Designing an antibody Fv against a bacterial COP-associated protein

The binder covers a mixed surface of the COP-associated protein, made up of parts of two helices, an N-terminal strand with the loop after it, and the C-terminal tail. Charged side chains lie here alongside hydrophobic ones and exposed backbone. Every structure and outcome below is a computed prediction, with no experiment behind it.

Target sequence: MKTLKIKGMSCQHCVKSVKKALEEIEGISNVAVDLQTGEATFEETRPVDGSIIREKIQKAGYELG

Starting binder: VH: QVQLVQSGAEVKKPGSSVKVSCKASGGTFEGGLLSWVRQAPGQGLEWMGWIRPHHGDANYAQKFQGRVIITADESSNTAYMELNSLKSEDTAVYYCAKRVFTEVYYGGYTTYKIRDIWGQGTMVTVSS VL: DIVLTQTPLSLPVSLGDQASISCRSSQSLEDSFGENSLHWYLQKPGQSPKLLIYKASNRASGVPDRFSGSGSGTDFTLKISRVEAEDLGVYFCSQTWDVNSITFGAGTKLELK

Folding the sequences together gives this model.
């Protein structure tokens, strides 16, 4: 299980968007996003390149902590 | 090709308001942020705030909090920036801008190319 | 707010010169994956800014390879190996590390001697 800090989330729409962005990445499962802590957690079913995660999050309009 | 097309130049008196439009042409706003940035004559760039057009949530630079309202109408592919209580110091070119991420398939995996699109700018002149 | 300090503010050159522009951040712009949210723009007179370099070192599409970006953390550099007339204008750095408070450097004017 991995944990990411996500900057820029302000509402439940943001939670849904971050969850969707991460779920679109092949090899990521069990995504949970907590608005109050600004954290996303997930499991990797195979190794996932961190640059892909970063770019998906940035494309959605957020940044990594 | 998506372009950002802004409304025309405006001349305003101090104390009034201006509302500048920014329309996506040749496509739609996608996900992500649309920012408003201004530049006073001979000066640098100053970020005013952004909106997520798909969500409607906006965030403002502290300097403009309380004076700026950024909105979007997704059905018309148009975003707006309204600046209230205008002062002569607000004389500037106002730009809308969006970062675009294009998927690229290479070597059996996906990556992204990043570019910006900027509107042509809207000159707002505040004079008495 | 994250302050970006550019030096020099004015850089007179002759065509063919090397040029180097510094951007220093008041805090690290590095994320947990080791990438830096620092970008470089060129603005020519009468035009909108144009992205040159994103994430410290990646050239945007169509940008000649004489442009290069480097640095990490708080110190970043844009280099032009051989200045051409089309490179004249004002260069800005910008950070998106704090997505809720995006900031720009004051600019560096690249101009002929």
């Amino acid at each position: 299980m991995k944990t990411l800090k996500i900057k820029g989330m302000s509402c439940q729409h943001c939670v849904k968007s971050v969850k969707k962005a991460l779920e679109e990445i092949e090899g990521i499962s069990n995504v949970a996003v907590d608005l109050q802590t600004g954290e996303a957690t997930f499991e990797e079913t195979r190794p996932v390149d961190g640059s892909i995660i970063r770019e998906k999050i940035q494309k959605a309009g957020y940044e990594l902590g | 090709q998506v372009q950002l097309v802004q409304s025309g130049a405006e001349v305003k008196k101090p104390g009034s308001s201006v509302k500048v439009s920014c329309k996506a042409s040749g496509g739609t706003f996608e996900g992500g942020l649309l920012s408003w940035v201004r530049q006073a004559p001979g000066q640098g760039l100053e970020w005013m705030g952004w909106i997520r057009p798909h969500h409607g949530d906006a965030n403002y630079a502290q300097k403009f909090q309380g004076r700026v309202i950024i909105t979007a109408d997704e059905s018309s592919n148009t975003a707006y920036m309204e600046l209230n209580s205008l002062k002569s110091e607000d004389t500037a070119v106002y730009y809308c801008a969006k970062r675009v991420f294009t998927e690229v398939y290479y070597g059996g995996y996906t990556t992204y190319k990043i570019r910006d699109i900027w509107g042509q700018g809207t000159m707002v002149t505040v004079s008495s | 707010d994250i302050v970006l300090t550019q030096t020099p503010l004015s850089l007179p050159v002759s065509l063919g010169d090397q040029a180097s522009i510094s951007c220093r951040s008041s805090q690290s712009l590095e994320d947990s994956f080791g990438e830096n949210s620092l970008h470089w723009y060129l603005q020519k007179p009468g035009q909108s800014p144009k992205l040159l370099i994103y994430k410290a070192s990646n050239r945007a599409s169509g940008v000649p390879d004489r442009f290069s970006g480097s640095g990490s953390g708080t110190d970043f550099t844009l280099k032009i190996s051989r200045v051409e007339a089309e490179d004249l204008g004002v260069y800005f750095c910008s950070q998106t590390w704090d997505v809720n408070s995006i900031t720009f450097g004051a600019g560096t004017k690249l101009e002929l001697k």

Residues are numbered sequentially along each chain, not by an antibody scheme. Binder residues are marked heavy-chain or light-chain. Each mutant is built on the running best, initially the starting design, and compared with it.

1. Problem: Is heavy-chain L33F, in CDR-H1, likely to make the binder stickier toward the target? Solution: No, likely far less sticky. The leucine rests against target G61, in the C-terminal tail, but with phenylalanine the complex cannot be modelled reliably. A glycine lets a neighbour come very close to the backbone, and a broad, rigid ring may not fit that space. The leucine stays.

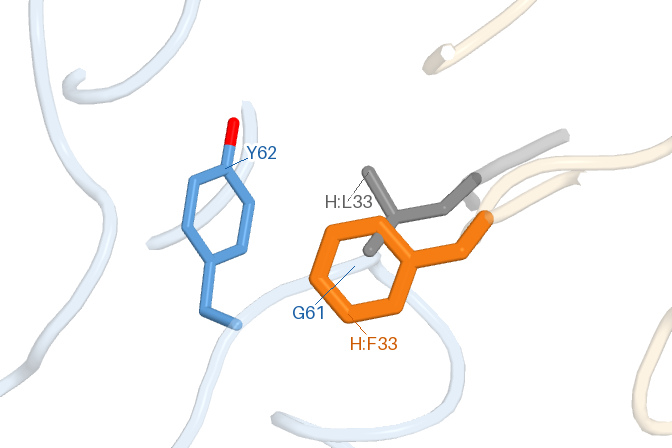
Heavy-chain L33F is shown near target G61 and Y62, with the old side chain gray, the new one orange and target residues blue. Dashes in these pictures mark polar contacts in a single prediction; the description keeps to bonds found in a majority of the models.

2. Problem: Does heavy-chain R52T, in CDR-H2, leave the target bound more firmly than the running best does? Solution: No, it is predicted to be bound far less firmly. The arginine hydrogen-bonds to the backbone of target G8 and G61 and leans on Y62, bridging separate loops. The mutant has no dependable placement on the target. Threonine is probably too short to span these loops, and the arginine remains.

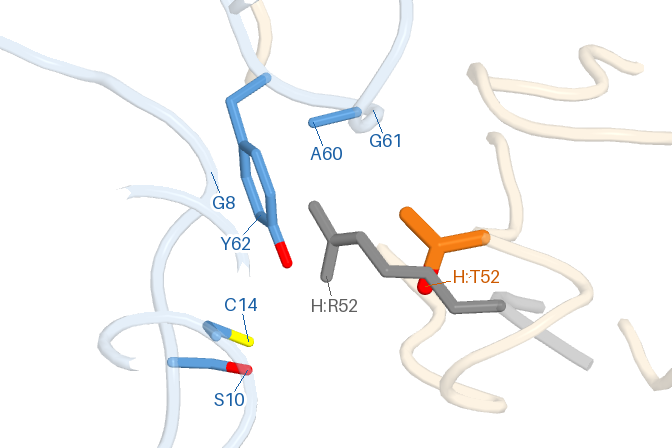
Heavy-chain R52T is shown with target G8, G61 and Y62.

3. Problem: What's the likely effect of light-chain W97M, in CDR-L3? Solution: Likely a loss in binding. Both residues hydrogen-bond to target K7 through their own backbone, so the contacts do not explain the difference. The tryptophan ring may help support its loop, and it is retained.

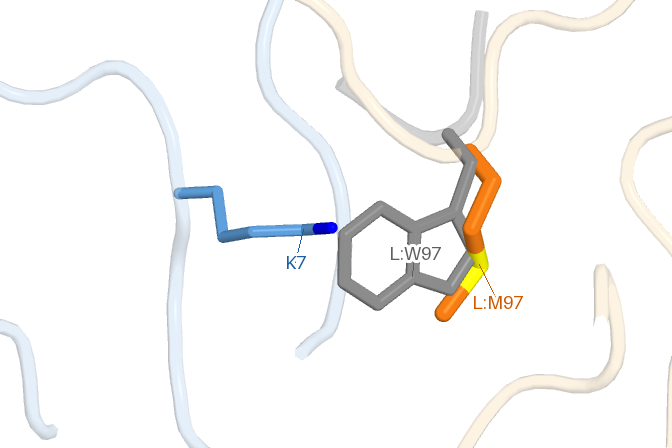
Light-chain W97M is shown beside target K7.

4. Problem: What does heavy-chain L33R, in CDR-H1, do to affinity for the target? Solution: It raises the predicted affinity. Arginine still lies against target G61, as leucine does, but adds a hydrogen bond to its backbone and a salt bridge with target E63. Heavy-chain G32 and F101 also gain backbone hydrogen bonds to target K59, while light-chain T96 loses its bond to E63. A slender, flexible side chain with a positive tip seems to suit a spot where phenylalanine does not. This mutant becomes the running best.

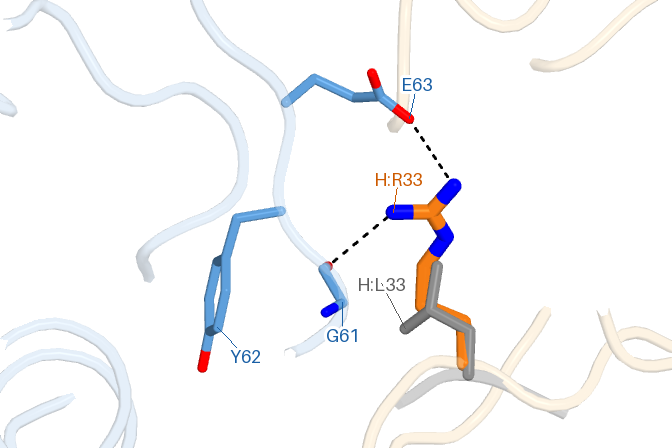
Heavy-chain L33R is shown with target G61, Y62 and E63.

5. Problem: Is heavy-chain I114R, in CDR-H3, likely to make the binder stickier? Solution: No, likely less sticky. The isoleucine only grazes target E55, and the arginine, despite its complementary charge, finds no lasting partner on the target. Heavy-chain R99 gains a salt bridge with target E63, but heavy-chain F101 loses its backbone bond to target K59. The replacement may disturb the loop, and it is dropped.

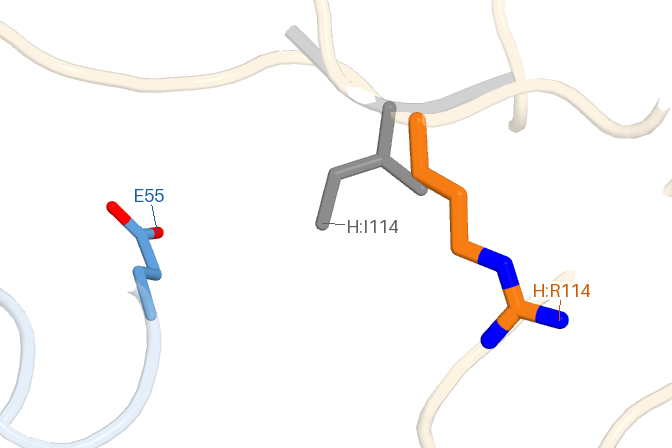
Heavy-chain I114R is shown near target E55.

6. Problem: Does light-chain S32N, in CDR-L1, leave the target bound more firmly? Solution: No, about as firmly in the model. Both residues make a backbone-to-backbone hydrogen bond with G65, the target's last residue. Serine also bonds to it through its hydroxyl, whereas asparagine simply rests against it. The backbone bond from heavy-chain F101 to target K59 is lost too, at no evident cost. Either small polar side chain seems acceptable, and the running best keeps serine.

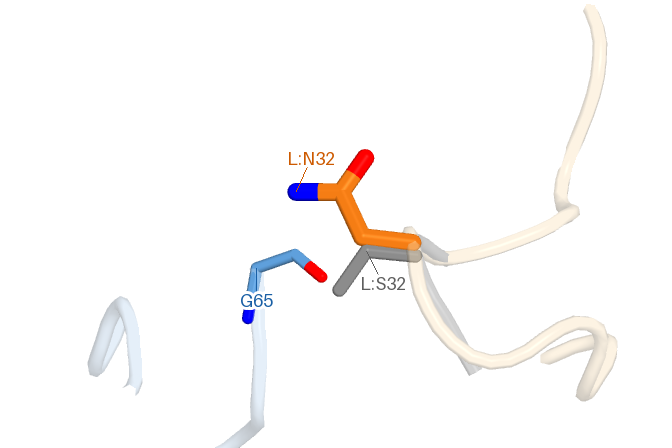
Light-chain S32N is shown beside target G65.

7. Problem: What's the likely effect of heavy-chain Y112K, in CDR-H3? Solution: Likely a large loss in binding. The tyrosine lies against target E55, on a helix. Lysine might seem a natural partner for a glutamate, yet the mutant yields no trustworthy complex. The broad face of the ring probably matters more here than an opposite charge, so tyrosine stays.

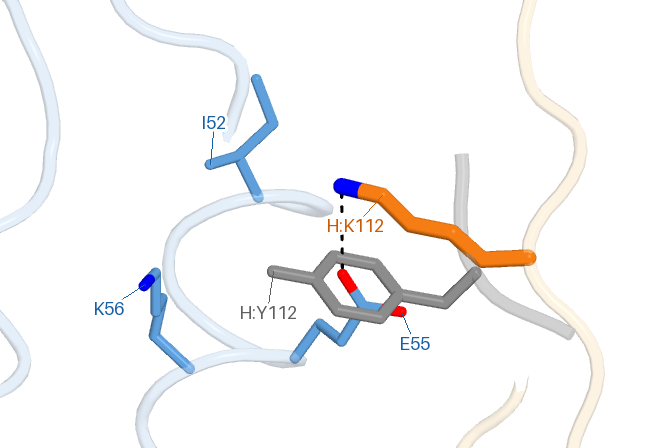
Heavy-chain Y112K is shown with target I52, E55 and K56.

8. Problem: What does light-chain D31G, in CDR-L1, do to affinity? Solution: It sharply lowers the predicted affinity. The aspartate forms a salt bridge with target R54 in the starting design, but in the running best it merely brushes target L64 and G65. Glycine brushes only G65, and light-chain V99 loses contact with target K7. These changes seem small for such a loss; glycine may also loosen the loop. The aspartate is kept.

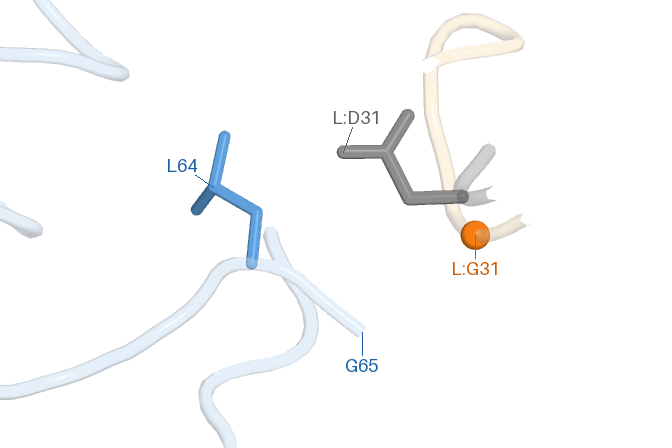
Light-chain D31G is shown with target L64 and G65.

9. Problem: Is heavy-chain D57M, in CDR-H2, likely to make the binder stickier? Solution: No, likely far less sticky. In the running best the aspartate lightly touches target S10 and C14, and methionine is similarly faint against S10 and C11. That shift does not account for the outcome. Aspartate hydrogen-bonds to S10 in the starting design, which suggests that a short polar group suits this edge better than a long hydrophobic one. The replacement is discarded.

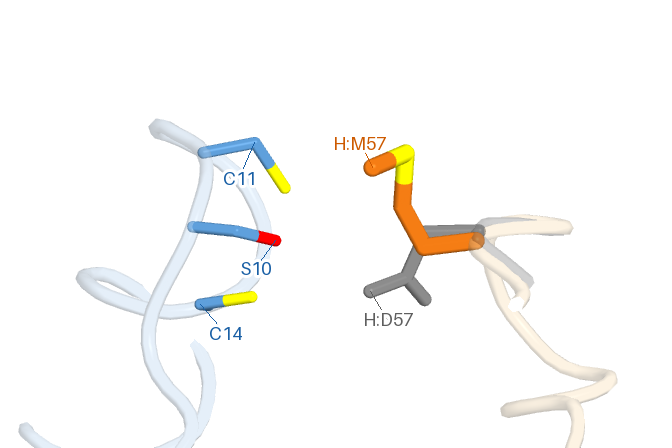
Heavy-chain D57M is shown with target S10, C11 and C14.

10. Problem: Does light-chain F33Y, in CDR-L1, leave the target bound more firmly? Solution: Yes, more firmly, according to the prediction. The phenylalanine nestles among target L4, G50, R54 and L64. Tyrosine gives up G50 and R54 but keeps both leucines, and it adds a hydrogen bond to the backbone of target K5. Its hydroxyl plausibly anchors the ring to the strand while the hydrophobic contact is preserved. The replacement joins heavy-chain L33R in the running best.

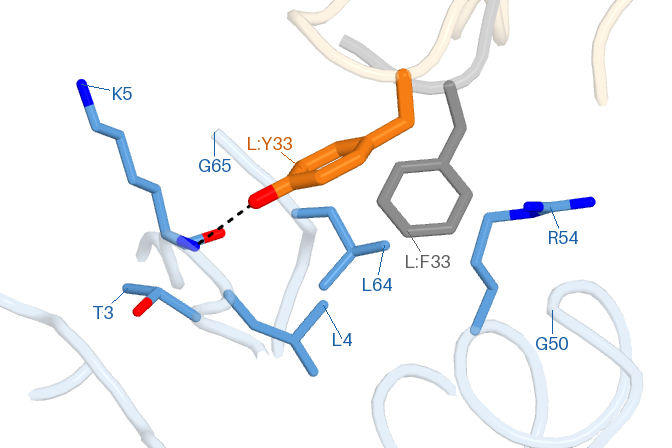
Light-chain F33Y is shown with target L4, K5, G50, R54 and L64.

11. Problem: What's the likely effect of heavy-chain Y112S, in CDR-H3? Solution: Likely a large loss in binding. The tyrosine now covers target I52 as well as E55. Serine hydrogen-bonds to E55 but leaves that surface uncovered, and heavy-chain F101 loses its backbone bond to target K59. As with lysine, a polar partner for the glutamate appears to be a poor substitute for the ring. Tyrosine stays.

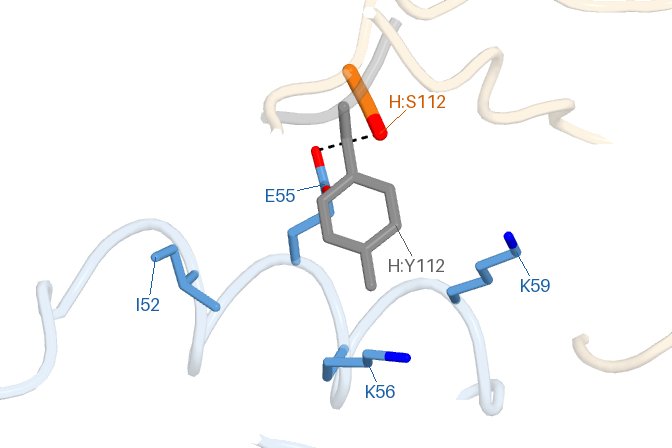
Heavy-chain Y112S is shown with target I52, E55, K56 and K59.

12. Problem: What does heavy-chain F101D, in CDR-H3, do to affinity? Solution: It is expected to lower affinity greatly. The phenylalanine sits against target Q58 and K59, and its backbone hydrogen-bonds to K59. Aspartate still touches K59 but loses the rest and brings a negative charge close to target E55. Repulsion and the missing ring probably both contribute, and the running best is unchanged.

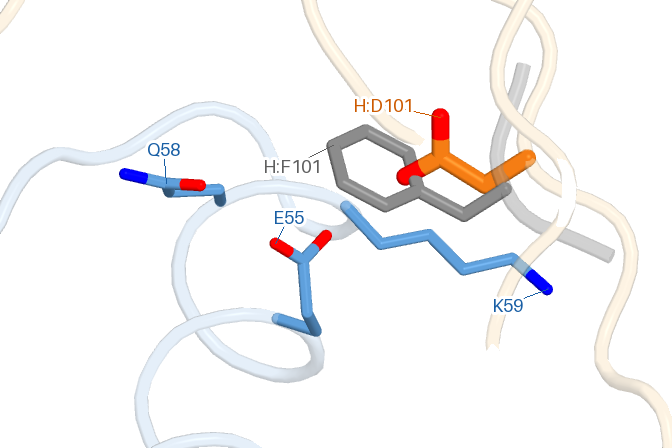
Heavy-chain F101D is shown with target E55, Q58 and K59.

13. Problem: Is heavy-chain R52Y, in CDR-H2, likely to make the binder stickier? Solution: No, likely far less sticky. The arginine bonds to the backbone of target G8 and G61 and touches Y62, whereas the tyrosine mutant cannot be positioned with any certainty. Since both a small and a large hydroxyl-bearing residue fare badly, size alone seems not to be the issue. Arginine's flexible reach and ability to donate hydrogen bonds to backbone carbonyls are the likelier requirement, and it is retained.

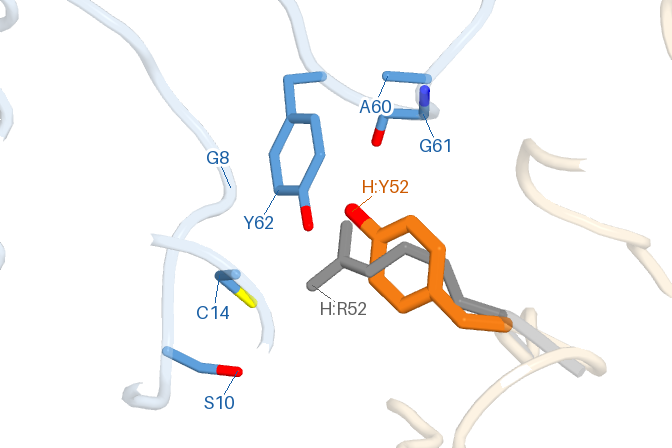
Heavy-chain R52Y, laid onto the earlier design's pose, is shown with target G8, G61 and Y62.

14. Problem: With light-chain Y33 now nearby, does light-chain D31G leave the target bound more firmly? Solution: No, far less firmly in the prediction, as before. The aspartate's slight contact with target L64 and G65 again shrinks to G65 alone. The contacts say little about why, but the same result in a different background fits a role in shaping CDR-L1. The aspartate remains.

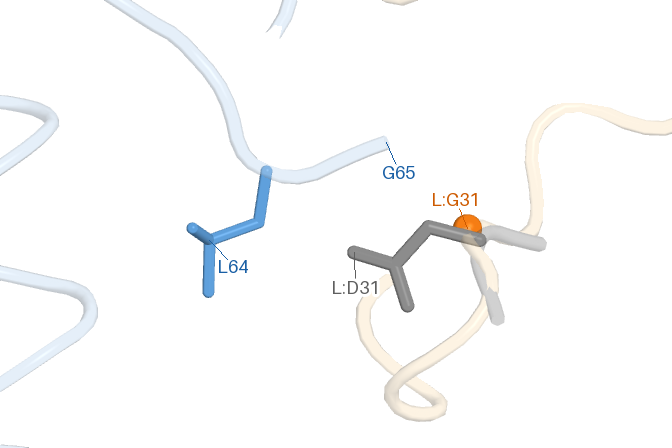
Light-chain D31G is shown beside target L64 and G65.

15. Problem: What's the likely effect of light-chain E35D, in CDR-L1? Solution: Likely a gain in binding. The glutamate both lies along target R54 and forms a salt bridge with it. Aspartate keeps only the salt bridge, while light-chain D31 settles against target L64. The shorter acid may let the loop sit closer without giving up the charge pair. This replacement is carried into the running best.

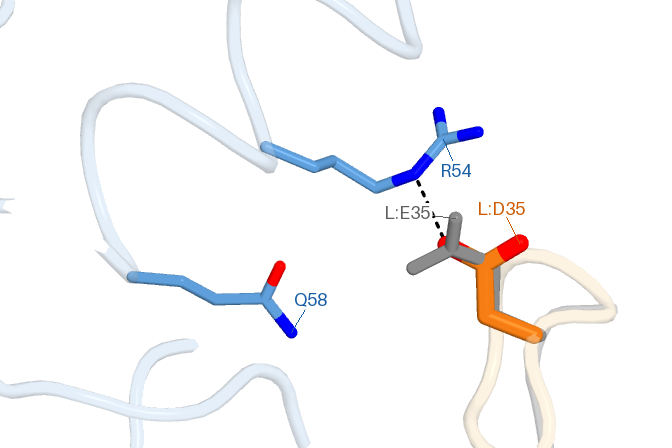
Light-chain E35D is shown with target R54 and Q58.

16. Problem: What does heavy-chain T111Y, in CDR-H3, do to affinity? Solution: It leaves the predicted affinity essentially unchanged. Threonine and tyrosine both just skim target I52. The position seems to lie at the rim of the interface, where a larger side chain finds little more to hold. The threonine is kept.

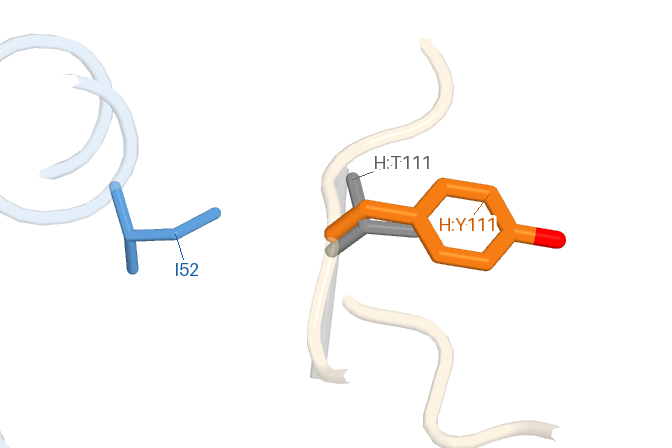
Heavy-chain T111Y is shown near target I52.

17. Problem: Is light-chain D31F, in CDR-L1, likely to make the binder stickier? Solution: No, likely far less sticky. The aspartate now rests against target L64, which might seem to invite a hydrophobic neighbour, but phenylalanine leaves no credible model of the complex. Taken with the glycine results, this suggests that the loop needs a compact, probably polar, side chain here. The replacement is not adopted.

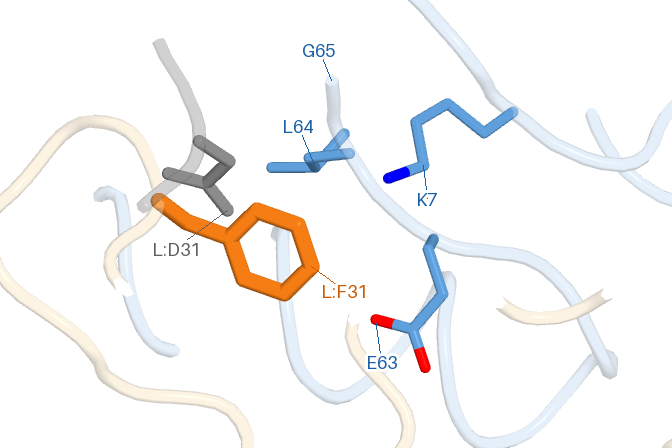
Light-chain D31F is shown with target K7, E63, L64 and G65.

The best design overall carries heavy-chain L33R and light-chain F33Y/E35D. It is predicted to bind far better than the starting design, and its interface is modelled with confidence.

Final binder: VH: QVQLVQSGAEVKKPGSSVKVSCKASGGTFEGGRLSWVRQAPGQGLEWMGWIRPHHGDANYAQKFQGRVIITADESSNTAYMELNSLKSEDTAVYYCAKRVFTEVYYGGYTTYKIRDIWGQGTMVTVSS VL: DIVLTQTPLSLPVSLGDQASISCRSSQSLEDSYGDNSLHWYLQKPGQSPKLLIYKASNRASGVPDRFSGSGSGTDFTLKISRVEAEDLGVYFCSQTWDVNSITFGAGTKLELK

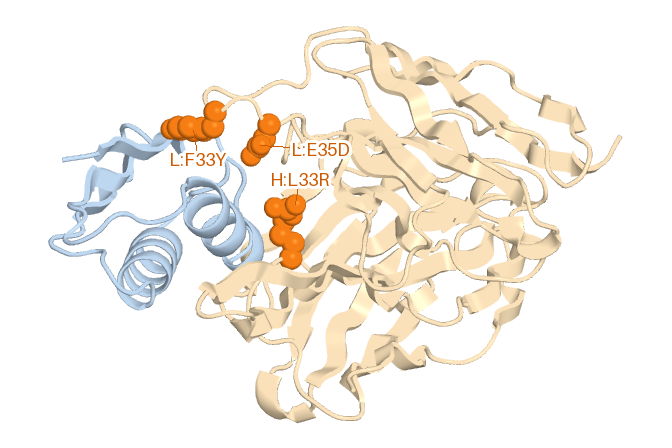
The whole final complex is shown with the target pale blue, the binder pale orange and the side chains that differ from the start as orange spheres.

Against this target, the predictions favor hydrogen-bond donors that reach exposed backbone, together with rings that cover the neighbouring surface. Arginine suits heavy-chain 52, linking target G8 and G61, and heavy-chain 33, linking target G61 and E63. Aromatic residues suit heavy-chain 101 and 112, along the target helix that bears E55, Q58 and K59. Tyrosine suits light-chain 33, where it covers target L4 and L64 and bonds to the backbone of K5.

Aspartate is favored at light-chain 35, opposite target R54, at light-chain 31, beside target L64, and at heavy-chain 57, beside target S10. Light-chain W97 and heavy-chain I114 are worth keeping despite their modest contacts, while light-chain 32 and heavy-chain 111 each tolerate the alternative tried. Heavy-chain H55, at target H13, C14 and S17, and light-chain K55, at target E55 and Q58, also contribute contacts but are untested.

The predictions discourage bulky rings at heavy-chain 33 and 52 or light-chain 31, glycine at light-chain 31, and shortening heavy-chain R52. They also discourage trading the CDR-H3 rings that meet the helix for small polar or charged residues, even when the target seems to offer a matching charge.